Single mutations in an antibody Fv modelled against a bacterial tRNA hydroxylase domain protein

The starting design is an antibody Fv that sits against helices and adjoining loops of its target, a bacterial tRNA uridine(34) hydroxylase N-terminal domain-containing protein. All structures and binding outcomes here are computed predictions, not measurements.

Target sequence: MEKQYRVLLYYQYVPIEDPETFTAEHLAFCKELGLLGRILVSAEGLNGTVSGTIEQTDKYMQALKEDPRFASMPIKIDEADGHAFKKCTSVIGMN

Starting design: VH: EVQLVESGGGLVKPGGSLRLSCAASGFKFNVYIMHWVRQAPGKGLEWVSSINGITDKIYYADSVKGRFTISRDNSGNSLFLQMNSLRVEDTAVYYCARQQPAWMISRISPSSFNWGQGTLVTVSS VL: QSVLTQTPSASGTPGQRVTISCSGSRSNDGRGIFYWFQQFPGAAPQLLIYRKISQLSGVPARFSGSKSDTSASLAISGLRSEDEAHYYCAAKDLSTKLWVFGGGTKVTVL

Folding the sequences together gives this model.
């Protein structure tokens, strides 16, 4: 039986003009989609590890690809039997 | 260029139904937040319903819950509002609006939130 | 409670500064998204201000916005006759995910 979940790992150096707004809005989006994990955001980029169902992670990767900052970002994908995290958080990182 | 064109408005009696459509062009429909917003004659703007193009989550104002249904057709780039059990207070110009998710914007402009021209719905006996 | 309160009108003479306020309850909290829209008679609204960003590309520099936890302000410096319009604030309640508009402010240029 195939696994029903994925863990996504990604990072990208790219300017993020308003990291506080990005963090709040991106976290709200991830929670609405049903992802769990941890996402670090700074003015210099982002670094995230999230888990979700196949459908949730497909939608998330599609959203990232529509943003020119992240369209070429490599995403490491691991399969899993369930969520790897207990909650979804996003924090402002200092560089 | 982003374009939003509403249609389907008209005159209907209380208790009746109408189906509004919004034809969208100039963008990838399935990644934006779409709204219906109405404005009664001589009154302010009132939010009606939203659908998130990525998450598929749908939200309604309390005044329309159970009577209105928002939907979309991504292949046809169209947004819909099915309005049932219409009341006189539903009389308004209905706008279709597109909202770019804030986290996806590297540079905000007036085009980050676009409006159609509106379609008039009149509910009267 | 998802209510945004605006004063119904504001006025000024050409060259003056006009400030429009928009206040919400604690349930709308200052972490919500605040938008300002301008609407001329017979036209659809147009986005003017987003959150506390004081200037959007393509919006005259005389328009600026500010924000606190439960309220937002729109300022028009150097008022011109073409600024006569209705102005609406809007916000999203992050807990309920519902949107709300303020009642609108009619700006009159004397």
């Amino acid at each position: 039986m195939e696994k029903q979940y994925r863990v996504l790992l990604y990072y990208q150096y790219v300017p993020i003009e308003d990291p506080e707004t990005f963090t709040a809005e991106h976290l709200a989006f991830c929670k609405e989609l049903g992802l769990l994990g941890r996402i670090l955001v700074s003015a210099e980029g982002l670094n995230g590890t999230v888990s979700g169902t196949i459908e949730q992670t497909d939608k998330y990767m599609q959203a990232l690809k529509e943003d020119p900052r992240f369209a070429s970002m490599p995403i490491k994908i691991d399969e899993a039997d369930g969520h790897a995290f207990k909650k979804c958080t996003s924090v402002i990182g200092m560089n | 260029e982003v374009q939003l064109v509403e249609s389907g408005g008209g005159l209907v009696k209380p208790g009746g139904s109408l189906r509004l459509s919004c034809a969208a062009s100039g963008f990838k429909f399935n990644v934006y937040i779409m709204h219906w917003v109405r404005q009664a004659p001589g009154k302010g703007l009132e939010w009606v319903s939203s659908i998130n193009g990525i998450t598929d989550k749908i939200y309604y104002a309390d005044s329309v819950k159970g009577r209105f249904t928002i939907s979309r057709d991504n292949s046809g780039n169209s947004l819909f509002l099915q309005m049932n059990s219409l009341r006189v207070e539903d009389t308004a110009v209905y706008y279709c609006a597109r909202q770019q998710p804030a986290w996806m914007i590297s540079r905000i402009s007036p085009s980050s939130f676009n409006w159609g021209q509106g379609t008039l719905v009149t509910v009267s006996s | 409670q998802s209510v945004l309160t605006q004063t119904p009108s504001a006025s000024g003479t050409p060259g003056q500064r006009v400030t429009i306020s928009c206040s919400g309850s604690r349930s709308n909290d200052g972490r919500g998204i605040f938008y300002w829209f301008q609407q001329f008679p017979g036209a659809a609204p147009q986005l003017l201000i987003y959150r506390k960003i004081s200037q959007l590309s393509g919006v005259p520099a005389r328009f600026s916005g500010s924000k606190s936890d439960t309220s937002a302000s729109l300022a028009i410096s150097g008022l011109r006759s073409e600024d006569e319009a209705h102005y609406y604030c809007a916000a999203k309640d992050l807990s309920t995910k519902l949107w709300v508009f303020g009642g609108g402010t009619k700006v009159t240029v004397l």

Numbering runs sequentially along each chain, and antibody residues are labelled heavy or light. In CDR-H3, heavy W103 lies against target F22, E25, H26, F29 and A63 and forms a backbone hydrogen bond with target R69. In CDR-H2, heavy I54 and T55 also meet target F29, while heavy N52 and Y59 hydrogen-bond to target E32. Heavy K28 and D56 form salt bridges with target E66 and K59, respectively. The light chain contributes less, with light I33 against target E25 and light R51 against target T21. This design is the first running best.

Next to the running best, the heavy I54N variant is predicted to bind the target far worse. The isoleucine rests on target F29, K59 and A63, whereas the asparagine variant cannot be placed reliably on the target. A polar amide is probably a poor substitute on this largely nonpolar patch.

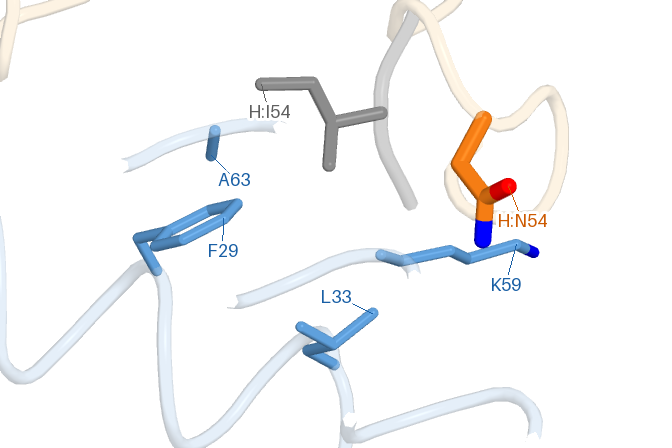
Heavy I54N is overlaid on the earlier pose, with the old side chain in gray, the new one in orange and target F29, L33, K59 and A63 in blue. The close-ups each come from a single predicted structure, whose polar contacts are dashed; some don't hold up in repeat predictions, and the text doesn't count them.

The predicted affinity conferred by heavy S106I roughly equals that of the running best. The serine in CDR-H3 touches target R69, and isoleucine extends the contact to target P68. A hydrogen bond also appears between heavy T55 and target E32. These additions bring no clear benefit, and the serine stays.

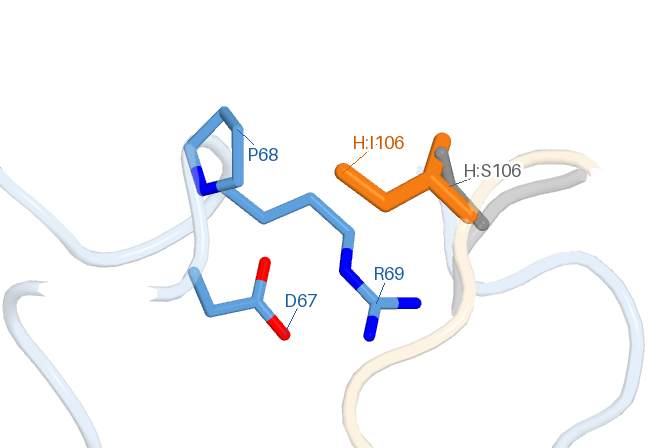
Heavy S106I is shown with target D67, P68 and R69.

What heavy T55D does to modelled binding is weaken it greatly. The threonine fits against target F29, E32 and L33, and no dependable binding arrangement emerges with aspartate. A carboxylate here would plausibly be repelled by target E32 and poorly solvated beside the nonpolar residues.

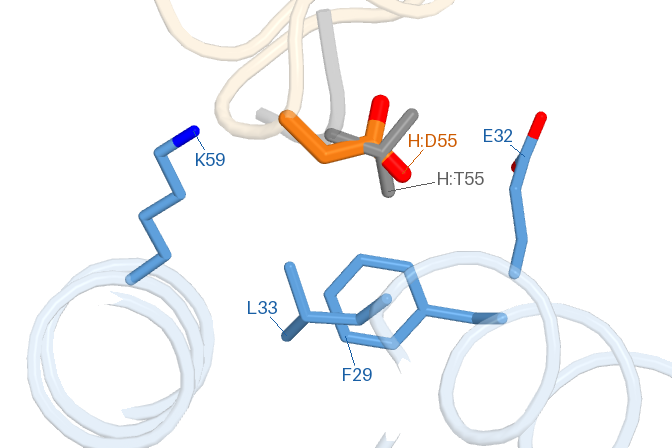
Heavy T55D is overlaid on the earlier pose beside target F29, E32, L33 and K59.

For heavy V31E, the prediction is that binding is about flat. Like the valine, the glutamate in CDR-H1 touches target E66, but it brings like charges together. Heavy K28 loses its packing and salt bridge with target E66, and heavy I54 loses contact with target K59. The outcome suggests that these contacts are not decisive, and the mutation is not kept.

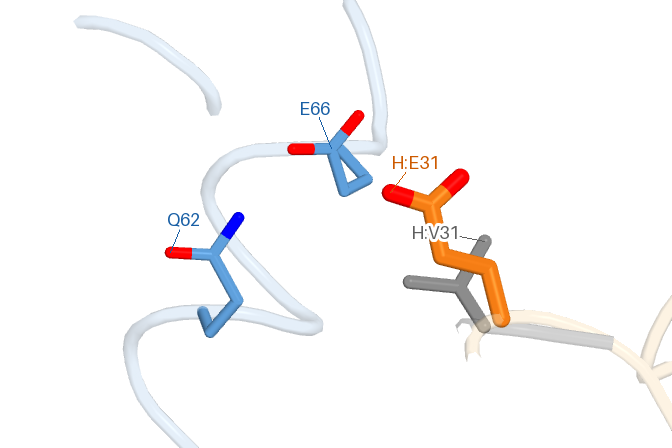
Heavy V31E is shown with target Q62 and E66.

One would expect the heavy T55M variant to bind much more weakly than the running best. With methionine replacing the threonine against target F29, E32 and L33, the position of the Fv becomes uncertain. Since both a charged and a long nonpolar replacement fare badly, the site seems to favor threonine's compact, branched shape, perhaps together with its hydroxyl.

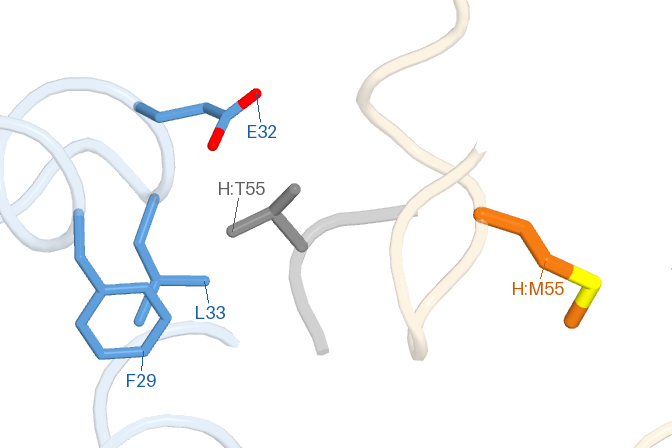
Heavy T55M is overlaid on the earlier pose beside target F29, E32 and L33.

Compared with the running best, the heavy N52Y candidate is computed to bind far worse. The asparagine hydrogen-bonds to target E32, and the tyrosine variant yields no trustworthy complex. The ring may be too large to preserve that bond without displacing CDR-H2.

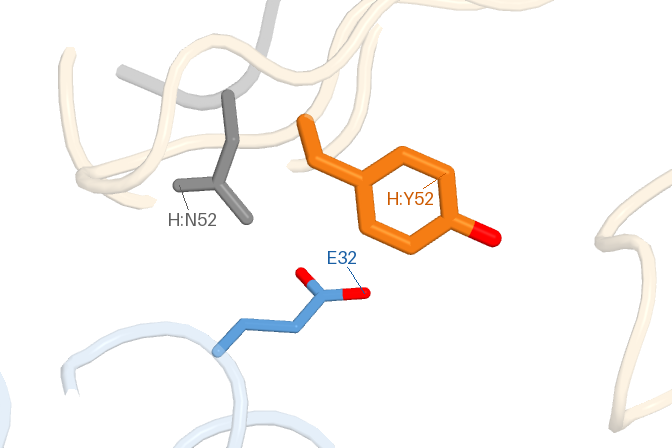
Heavy N52Y is shown with target E32.

The modelled affinity conferred by heavy A102P exceeds that of the running best. Proline lies against target E25 just as alanine does. Heavy T55 gains a hydrogen bond to target E32, although that bond also appears with heavy S106I without a clear benefit. One possibility is that proline restricts the CDR-H3 backbone and steadies the neighboring heavy W103. This candidate becomes the running best.

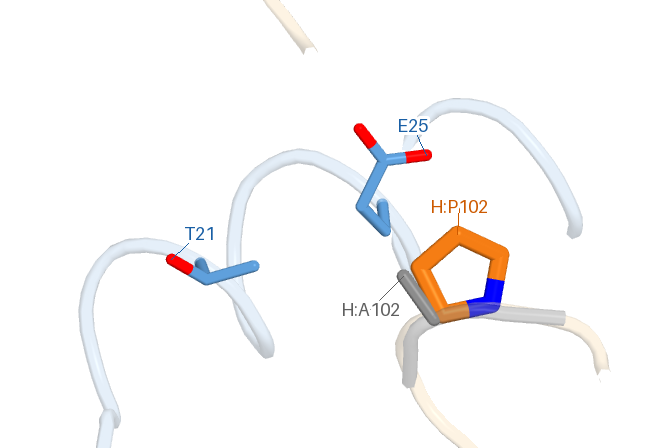
Heavy A102P is shown with target T21 and E25.

Light S54N leaves predicted binding essentially as it is. Neither serine nor asparagine at this CDR-L2 position makes lasting contact with the target, which probably explains the indifference. The serine is retained.

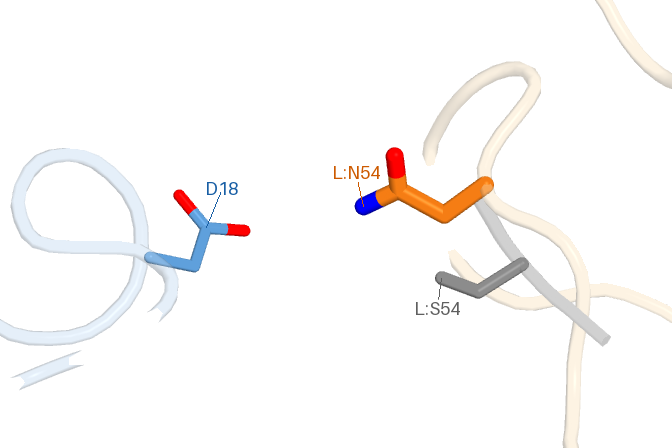
Light S54N is shown with target D18.

The computed call for heavy D56G is that binding is roughly flat. Glycine gives up the salt bridge to target K59 and forms no stable contact in its place. Surface ion pairs often gain little over interaction with water, which may apply here. The running best keeps its aspartate.

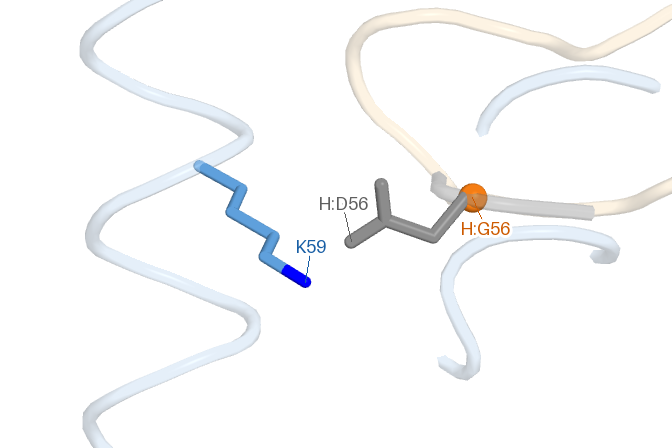
Heavy D56G is shown with target K59.

The heavy S106Y variant is expected to bind more weakly than the running best. Tyrosine keeps the serine's contact with target R69 and adds target P68. Isoleucine reaches the same residues without a penalty in the starting design, so the contacts do not explain the decline, though the ring's bulk may contribute. The mutation is dropped.

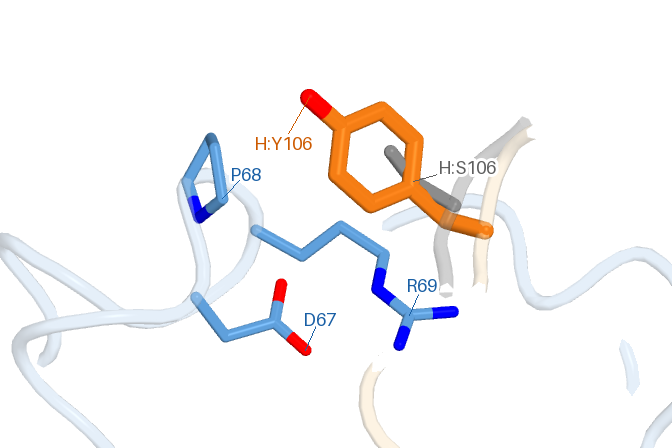
Heavy S106Y is shown with target D67, P68 and R69.

Next to the running best, the heavy I105F variant is predicted to bind better. The isoleucine in CDR-H3 only grazes target R69, whereas the phenylalanine residue forms a backbone hydrogen bond with it. Elsewhere, heavy Y59 settles against target E32, light Y50 hydrogen-bonds to target E25 and light K52 forms a salt bridge with target E20, while light I33 loses contact with target E25. Such scattered changes suggest that the ring adjusts how the loop and the whole Fv are seated. The mutation is carried forward with heavy A102P.

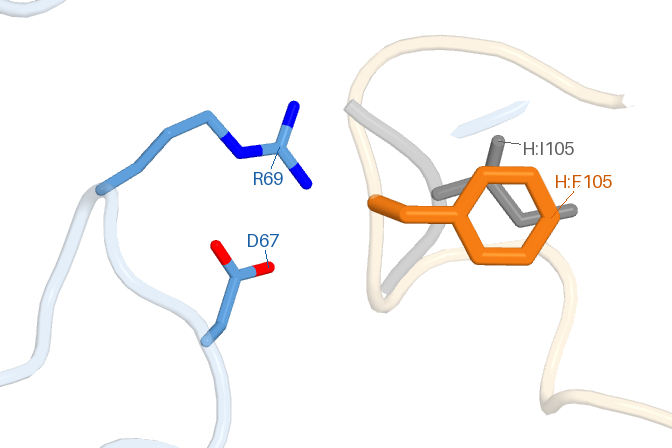
Heavy I105F is shown with target D67 and R69.

The computed affinity conferred by heavy T55D, now on the heavy A102P + I105F background, falls far short of that of the running best. Here the threonine both contacts target F29, E32 and L33 and hydrogen-bonds to E32. Aspartate again leaves the complex poorly defined, plausibly because it exchanges a hydrogen bond donor for a repelling charge. The threonine stays.

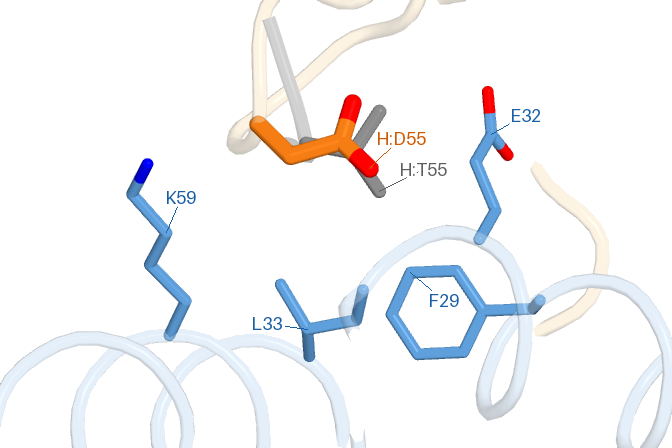
Heavy T55D is superimposed on the earlier pose with target F29, E32, L33 and K59.

Light I53D leaves modelled binding about where it is. The isoleucine in CDR-L2 only brushes target D18, and aspartate has no persistent partner. Heavy F105 gains contact with target D67 and light I33 regains target E25, while light Y50 loses its hydrogen bond to target E25 and light L94 parts from target A28. These shifts may offset one another, and the mutation is not adopted.

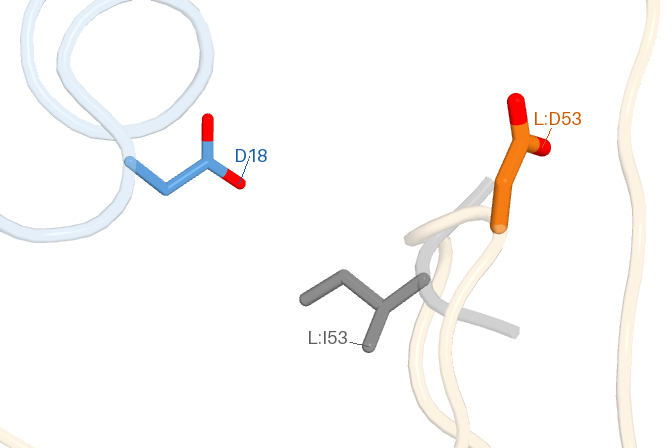
Light I53D is shown with target D18.

For heavy P102K, the prediction is that binding is sharply down. The proline rests against target E25, and although lysine could in principle pair with that glutamate, no credible bound arrangement results. As alanine and proline are both accommodated, compactness probably matters more here than complementary charge. The proline remains.

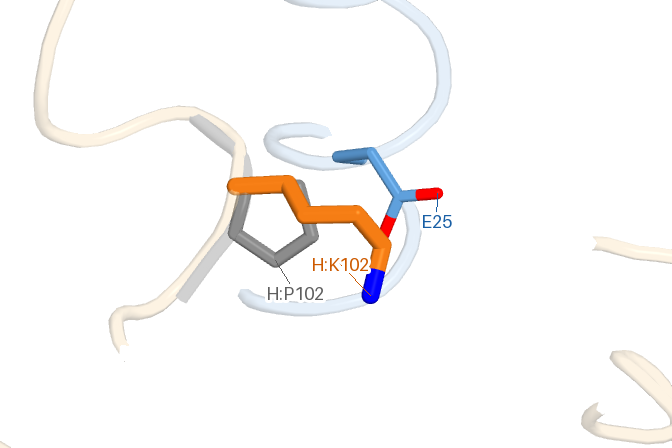
Heavy P102K is shown with target E25.

One would expect the light K97N variant to bind more tightly than the running best. The lysine in CDR-L3 hydrogen-bonds to the backbone of target A28 and lies against target A28 and E32, whereas asparagine scarcely reaches E32. The contacts therefore do not explain the gain, though the shorter, neutral side chain may be easier to accommodate. The mutation joins the running best.

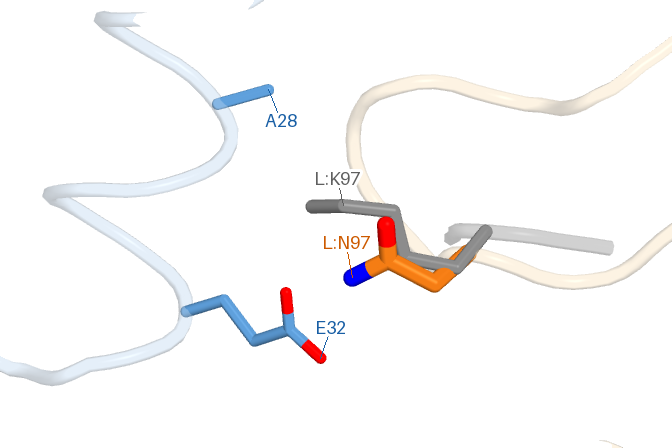
Light K97N is shown with target A28 and E32.

Against the running best, the light Y35R candidate is predicted to bind far worse. The tyrosine in CDR-L1 makes only marginal contact with target E25, and arginine finds no lasting partner. The losses appear in CDR-H3, where heavy M104 leaves target E66 and heavy F105 loses both its backbone hydrogen bond to target D67 and its contact with target P68. The tyrosine may support that loop from the light chain side, and it is retained.

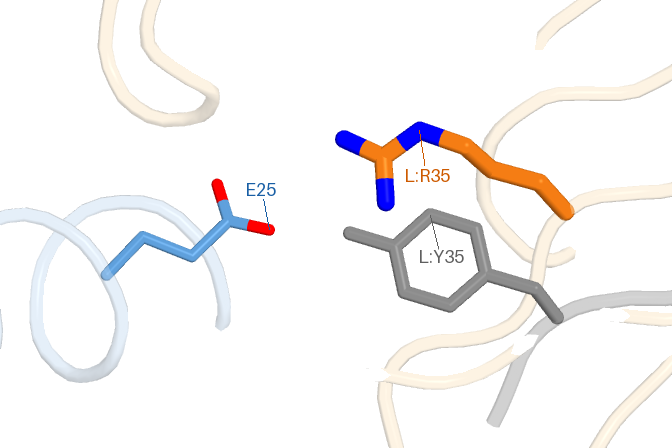
Light Y35R is shown with target E25.

The best design overall is heavy A102P + heavy I105F + light K97N. It is predicted to bind far better than the starting design, and its interface is modelled with confidence.

Final design: VH: EVQLVESGGGLVKPGGSLRLSCAASGFKFNVYIMHWVRQAPGKGLEWVSSINGITDKIYYADSVKGRFTISRDNSGNSLFLQMNSLRVEDTAVYYCARQQPPWMFSRISPSSFNWGQGTLVTVSS VL: QSVLTQTPSASGTPGQRVTISCSGSRSNDGRGIFYWFQQFPGAAPQLLIYRKISQLSGVPARFSGSKSDTSASLAISGLRSEDEAHYYCAAKDLSTNLWVFGGGTKVTVL

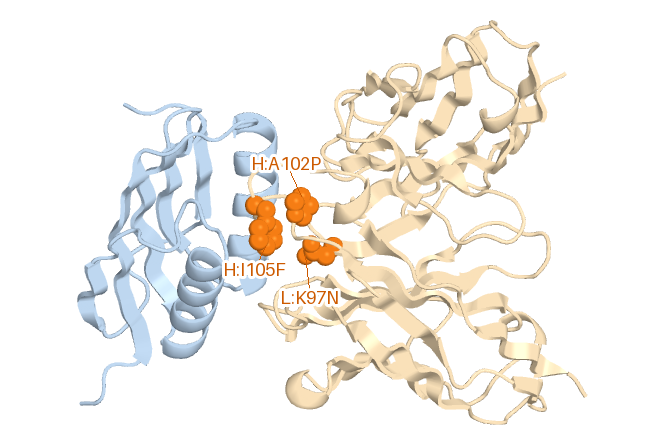
The final complex is shown with the target in pale blue, the Fv in pale orange and the side chains that differ from the start as orange spheres.

Taken together, the predictions favor a binder that covers the nonpolar surface around target F29 and offers hydrogen bond donors to target E32. In CDR-H2 this means a hydrophobic side chain at heavy 54, threonine at heavy 55 and a small amide at heavy 52. In CDR-H3, heavy W103 appears to be the central anchor, although no candidate tests it. Around it, the predictions prefer proline at heavy 102 and phenylalanine at heavy 105, which meets the target loop from D67 to R69. On the light chain they favor tyrosine over arginine at 35 and asparagine over lysine at 97, despite little direct contact.

Heavy 31 and 56 and light 53 and 54 tolerate the mutations tried, even where a salt bridge is lost. The predictions argue against a polar residue at heavy 54, an acidic or long one at heavy 55, and a bulky ring at heavy 52 or 106. They also disfavor adding long, positive side chains at heavy 102 or light 35, where fit and loop support appear to count for more than the negative charge of target E25.